# Designing a minibinder for a capsule biosynthesis phosphatase

The target is the CpsB/CapC family capsule biosynthesis tyrosine phosphatase from *Priestia megaterium*.

Target sequence: MSEPECHPYFLEHKNALYKFVKKGAIVQLSSDSIIGKNGKPAKKAAMQFIERNLAHVIASGASLDNYKQHSLRQAYDVITKEKGAETAQLLMQNAEATFNGQGIQILPPERIKKTKFLGIF

Starting binder: HPPPTTRRVRARHEGRDVLFVFTFDPATKQLGVVIYIRDPGEPEPVELVRLLYFADDPDAKRREVISIILNQ

Every structure and binding outcome here is a computational prediction, not a measurement.

## The binder's fourth strand and helix

Is the L51M/E64A variant predicted to bind more strongly than the starting design, our initial reference?

No, it appears much weaker. Binder Leu51 originally rests against target Phe20 and Ala25, and binder Glu64 against target Lys23. The variant cannot be placed reliably, and either mutation could be responsible.

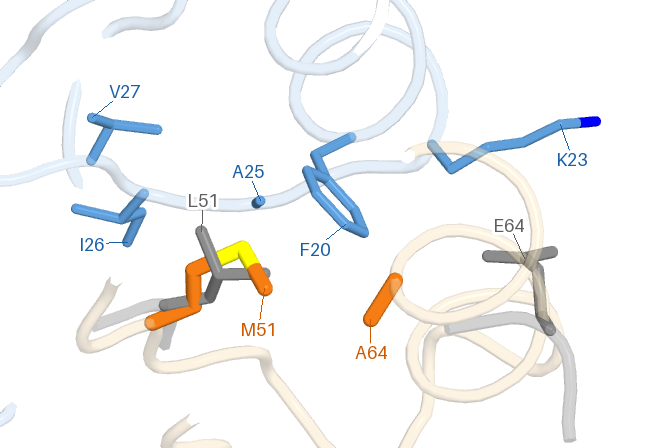
L51M and E64A overlaid on the reference pose, with old side chains gray, new ones orange, and target residues including Phe20, Lys23 and Ala25 blue. Dashes in these pictures mark polar contacts in a single prediction; the text follows the consensus of the predictions, so the two can differ.

Is H13D/I69H best classed as stronger, weaker or unchanged?

Much weaker, by prediction. Binder His13 grazes target Tyr9, while binder Ile69 contacts target Tyr9 and Phe20. No dependable pose emerges after mutation; more polar groups may suit these aromatic rings poorly.

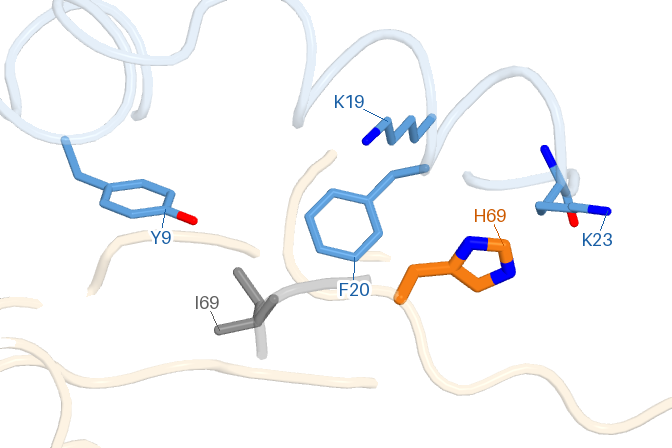
I69H overlaid on the reference pose near target Tyr9 and Phe20.

Is H13L/I68S a poorer binder than the reference?

Yes, it is predicted to be far poorer. Serine removes much of the nonpolar surface that binder Ile68 offers target Lys19 and Phe20. That may matter, but the pose is uncertain, and H13L also alters a neighbour of target Tyr9.

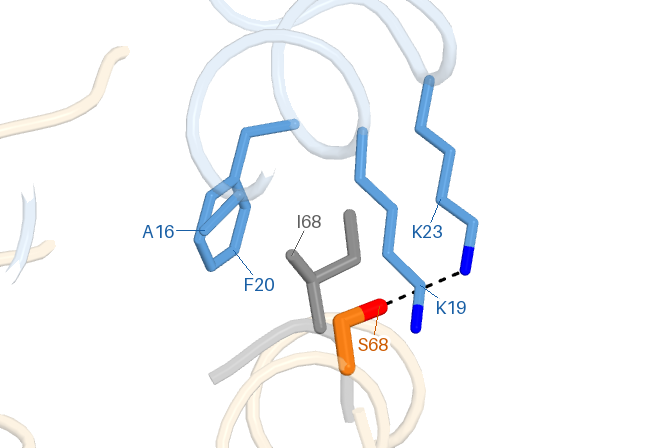
I68S beside target Lys19 and Phe20.

What would you expect D39Y/K61W to do to binding, if anything?

Probably weaken it, according to the prediction. Binder Tyr39 hydrogen-bonds to the backbone of target His7, which aspartate only brushes. However, binder Trp61 merely leans on target Lys23, whose backbone the original lysine hydrogen-bonds. Packing against target Phe20 and His7 is also lost elsewhere, perhaps outweighing the gains.

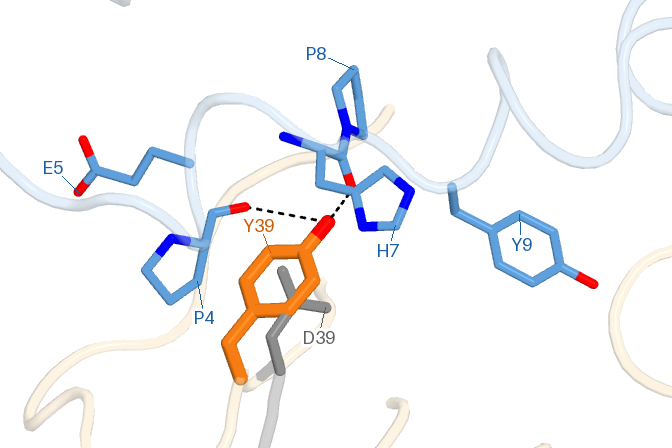
D39Y near target His7, with the old binder overlaid on the new pose.

How would you characterise the outcome of Y53M/F54S?

Impaired binding is predicted. Binder position 53 trades target Gly24 for Phe20 while keeping Ala25, and position 54 loses its faint contacts with target Ile26, Gly101 and Gln102. The pose shifts, suggesting that one or both rings help seat the strand.

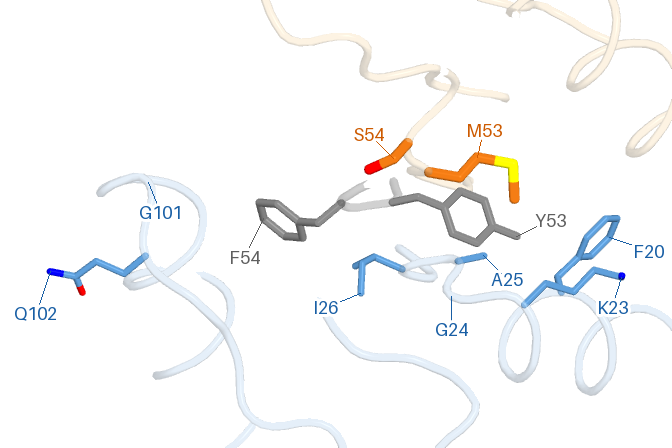
Y53M and F54S near target Phe20, Gly24, Ala25 and Ile26.

Is E64F/I69Y predicted to bind more strongly?

No, it appears far weaker. The original residues contact target Lys23, Tyr9 and Phe20, but the variant has no trustworthy placement. The added rings may crowd this helix face.

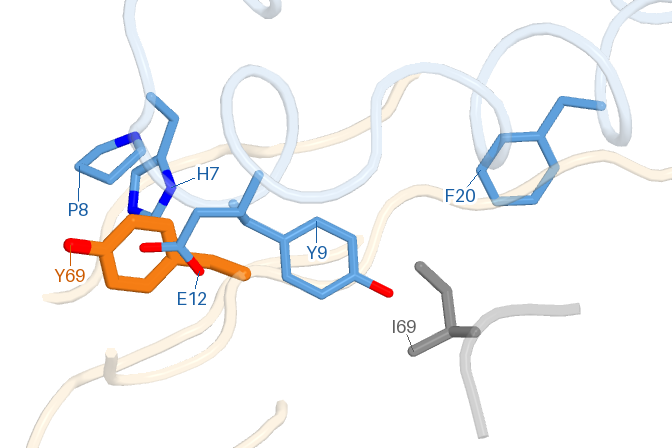
I69Y overlaid on the reference pose near target Tyr9 and Phe20.

## The binder's sheet

Does I37N/L52Y belong under stronger, weaker or unchanged?

Much weaker, as computed. Binder Ile37 lies against target His7 and Tyr9, whereas asparagine makes no lasting contact. Binder Tyr52 preserves leucine's packing and backbone hydrogen bond with target Ile26. Lost nonpolar contact may contribute, as may the broken salt bridge between binder Arg16 and target Glu12.

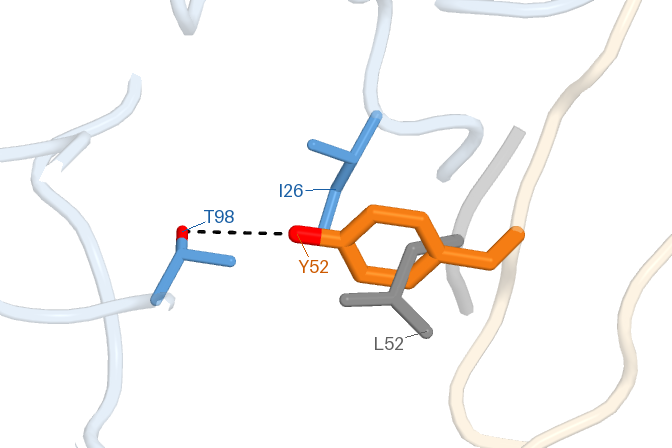
L52Y beside target Ile26 and Thr98.

Is R16Y/L51I a poorer binder than the reference?

Yes, far poorer in the prediction. Binder Tyr16 only skims target Tyr9 and cannot replace arginine's salt bridge to target Glu12. Binder Ile51 retains leucine's contacts with target Phe20 and Ala25, making the lost charge pair a plausible but unisolated cause.

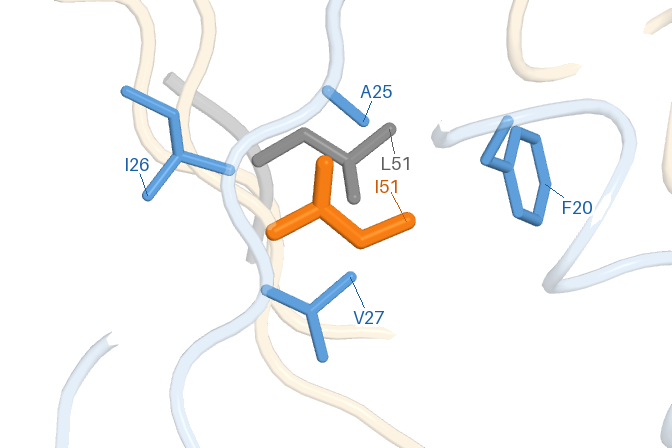
L51I beside target Phe20 and Ala25.

What effect, if any, would you expect from E14L/V49G?

A large predicted weakening. Binder Glu14 scarcely reaches target His13, while binder Val49 sits against target Pro4 and Phe10. The variant's pose is unresolved; glycine removes that side chain and may also loosen the strand.

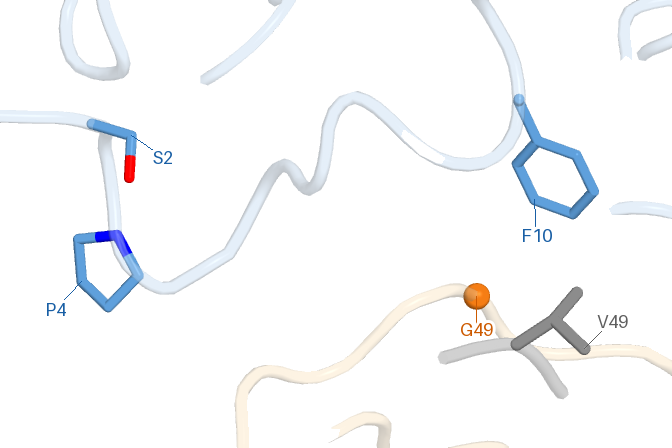
V49G near target Pro4 and Phe10.

How does binding fare with L48A/L51Q?

It is predicted to be severely impaired. Binder Leu48 covers target His7, Tyr9 and Phe10, and binder Leu51 meets target Phe20 and Ala25. Shrinking one and making the other polar plausibly undermines hydrophobic packing, though there is no reliable pose to inspect.

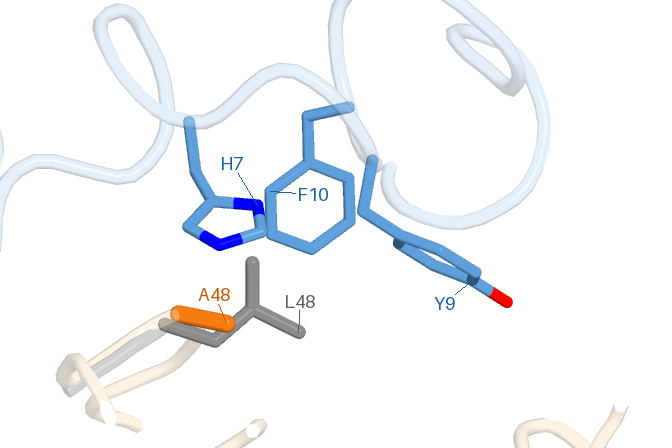
L48A overlaid on the reference pose near target His7, Tyr9 and Phe10.

Is L48M/Y53M predicted to bind more strongly?

No, it appears much weaker. Binder position 48 keeps target Tyr9 and Phe10 but loses His7, while position 53 keeps target Ala25 but loses Gly24. Binder Lys61 also loses its hydrogen bond. Methionine is nonpolar too, so shape probably matters here.

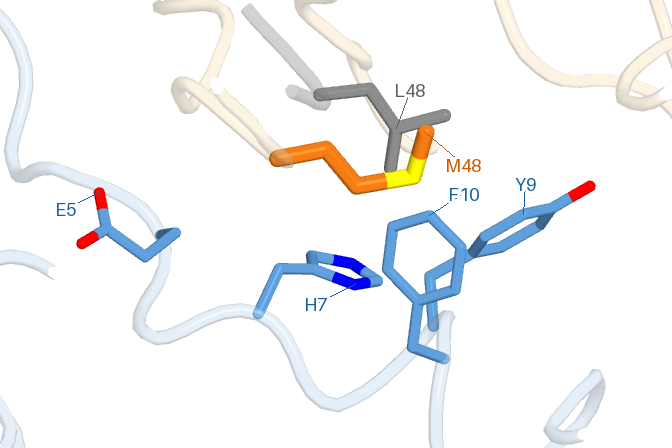
L48M beside target His7, Tyr9 and Phe10.

## Around target Tyr9, Phe20 and Lys23

Would you sort Q30R/I69F as stronger, weaker or unchanged?

Stronger, by prediction, so both mutations enter the reference. Binder Phe69 keeps isoleucine's contacts with target Tyr9 and Phe20, and its backbone now hydrogen-bonds to that tyrosine. Binder Asp39 gains a hydrogen bond to target His7. A phenyl ring may suit these aromatic neighbours, although Q30R could contribute by extending a glancing contact with target Gly101 to Thr98 and Gln102.

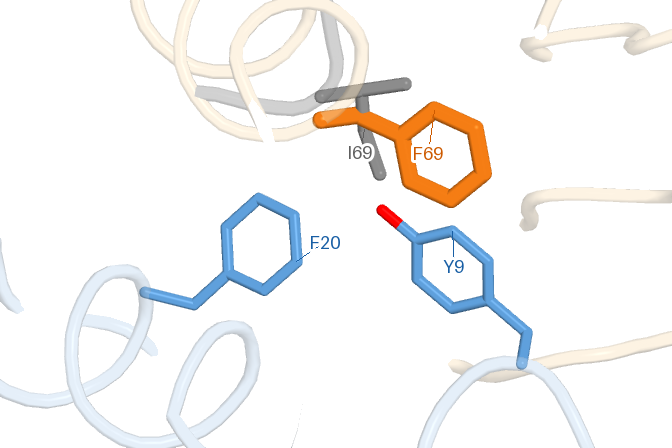
I69F beside target Tyr9 and Phe20.

Is I68E/F69I a poorer binder than this new reference?

Yes, it is predicted to be poorer. Binder Glu68 still contacts target Lys19 and Phe20 and turns packing against target Lys23 into a salt bridge. That apparently fails to offset placing a charge beside Phe20, losing the ring and hydrogen bond at binder position 69, or both.

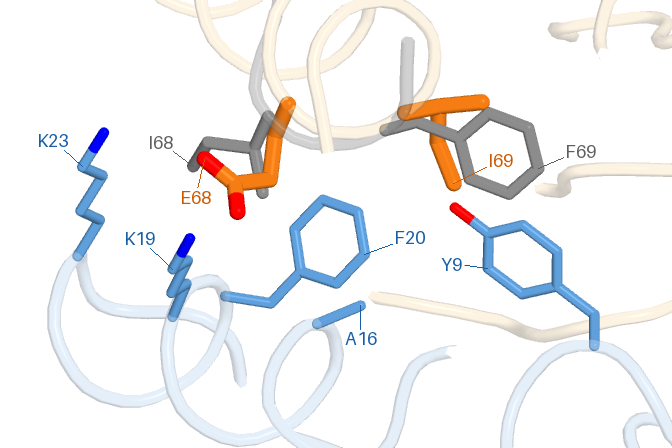
I68E and F69I near target Tyr9, Phe20 and Lys23.

What would you expect D39E/F69I to do to binding?

Weaken it greatly, the prediction suggests. Binder positions 39 and 69 lose their hydrogen bonds to target His7 and Tyr9, respectively. Nonpolar contacts recovered elsewhere seem insufficient to compensate.

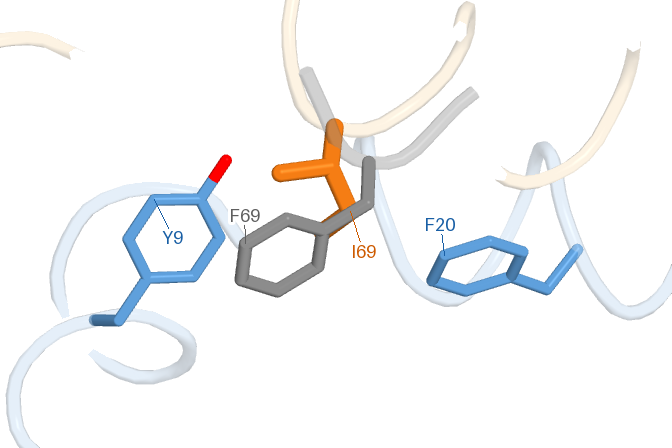
F69I beside target Tyr9 and Phe20.

How would you describe the outcome of E47T/E64F?

Sharply impaired binding is predicted. In the reference, binder Glu47 lightly touches the target's N-terminus and binder Glu64 meets target Lys23. As with the earlier variant containing E64F, no convincing pose emerges, which casts suspicion on that mutation without isolating it.

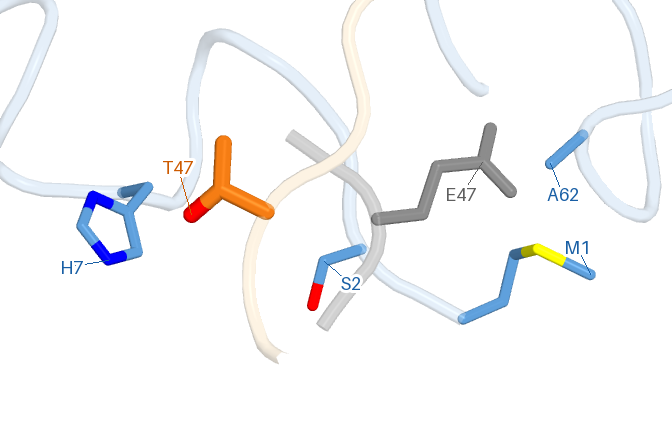
E47T overlaid on the reference pose near target Met1 and Ser2.

## Along target Gly24 to Gln28

Is Y53F/F69L predicted to bind more strongly?

No, it appears weaker. Binder Phe53 keeps target Gly24 and Ala25 and adds Lys23. Binder Leu69 still touches target Tyr9 and Phe20, but the hydrogen bonds from binder positions 69 and 39 disappear, which may explain the decline.

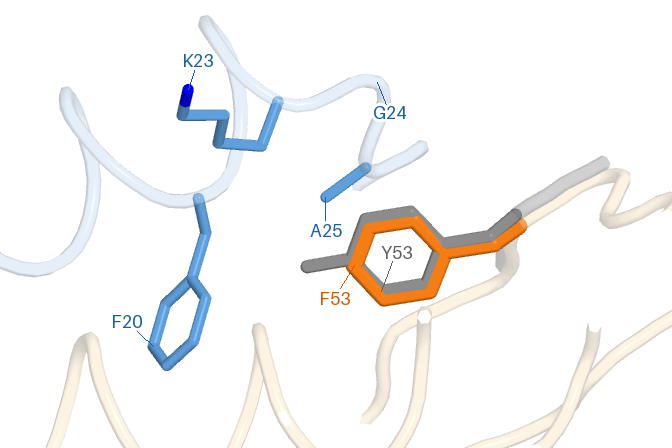
Y53F beside target Lys23, Gly24 and Ala25.

Which description fits L52I/Y53F: stronger, weaker or unchanged?

Stronger, as computed, and both mutations join the reference. Binder Ile52 keeps the backbone hydrogen bond to target Ile26 while its packing moves from that residue to target Thr98. Binder Phe53 holds target Gly24 and Ala25 without tyrosine's hydroxyl. Binder Leu51, Phe54 and Val65 gain contacts with target Val27, Gly101 and Phe20, respectively, suggesting a closer fit. Y53F thus appears in both a loss and a gain, so its own effect remains unknown.

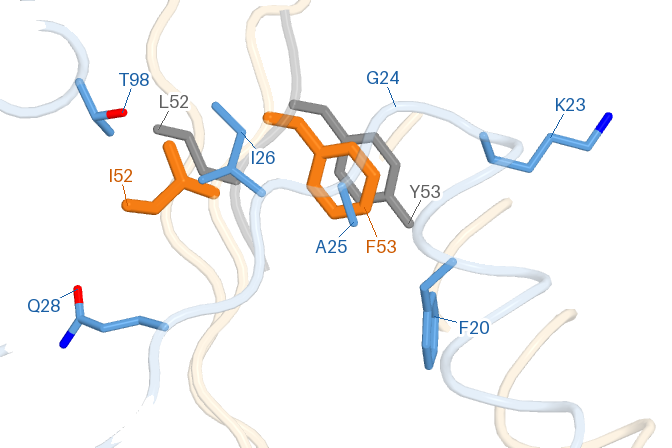
L52I and Y53F near target Gly24, Ala25, Ile26 and Thr98.

Is R50K/E64D a poorer binder than the updated reference?

Yes, it is predicted to be far poorer. Binder Lys50 preserves arginine's packing and backbone pairing with target Gln28. The shorter binder Asp64 loses target Lys23, and binder Leu51 loses target Val27. Both charges are conserved, so reach or shape may matter, though these contacts hardly explain so large a drop.

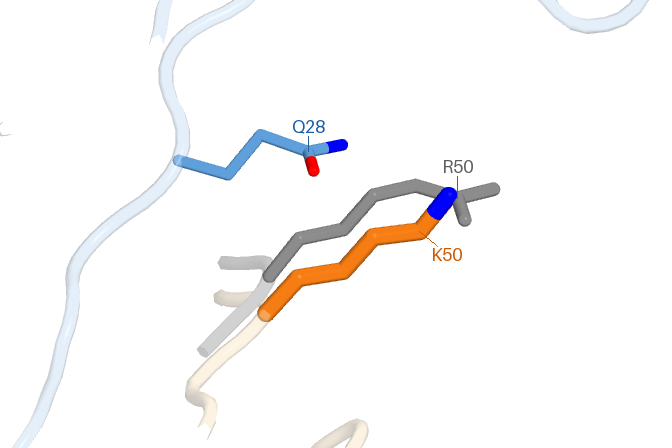
R50K beside target Gln28.

## The whole interface

The best design carries Q30R, L52I, Y53F and I69F. It has a confidently modelled interface and is predicted to bind far better than the start.

Final binder: HPPPTTRRVRARHEGRDVLFVFTFDPATKRLGVVIYIRDPGEPEPVELVRLIFFADDPDAKRREVISIFLNQ

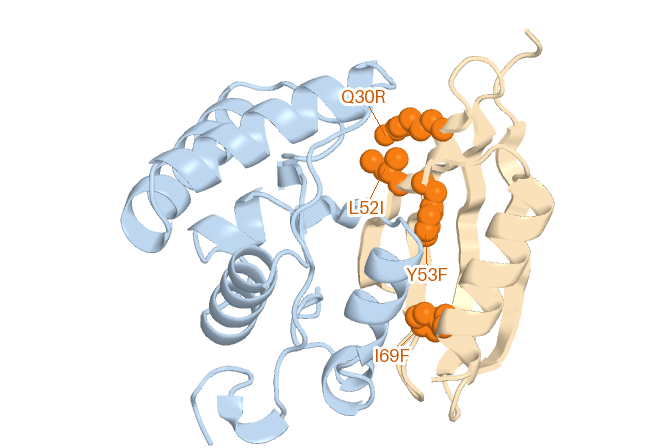
The final complex, with the target pale blue, the binder pale orange and side chains that differ from the start as orange spheres.

The predictions favor a binder strand whose backbone pairs with target Ile26 and Gln28. Its side chains are largely nonpolar: Leu48 and Val49 against target Phe10, Leu51 against target Phe20 and Val27, Ile52 against target Thr98, and Phe53 over target Gly24 and Ala25.

On the binder's helix, they favor Phe69 against target Tyr9 and Phe20, with nonpolar Ile68 alongside. Around this core, they favor keeping binder Arg16 paired with target Glu12, binder Asp39 hydrogen-bonded to target His7, and binder Lys61 and Glu64 within reach of target Lys23.

They disfavor small or polar replacements in the binder's hydrophobic patch, methionine at positions 48, 51 or 53, and shorter or aromatic residues at 64. Because every variant combines two mutations, these preferences for individual positions remain inferences.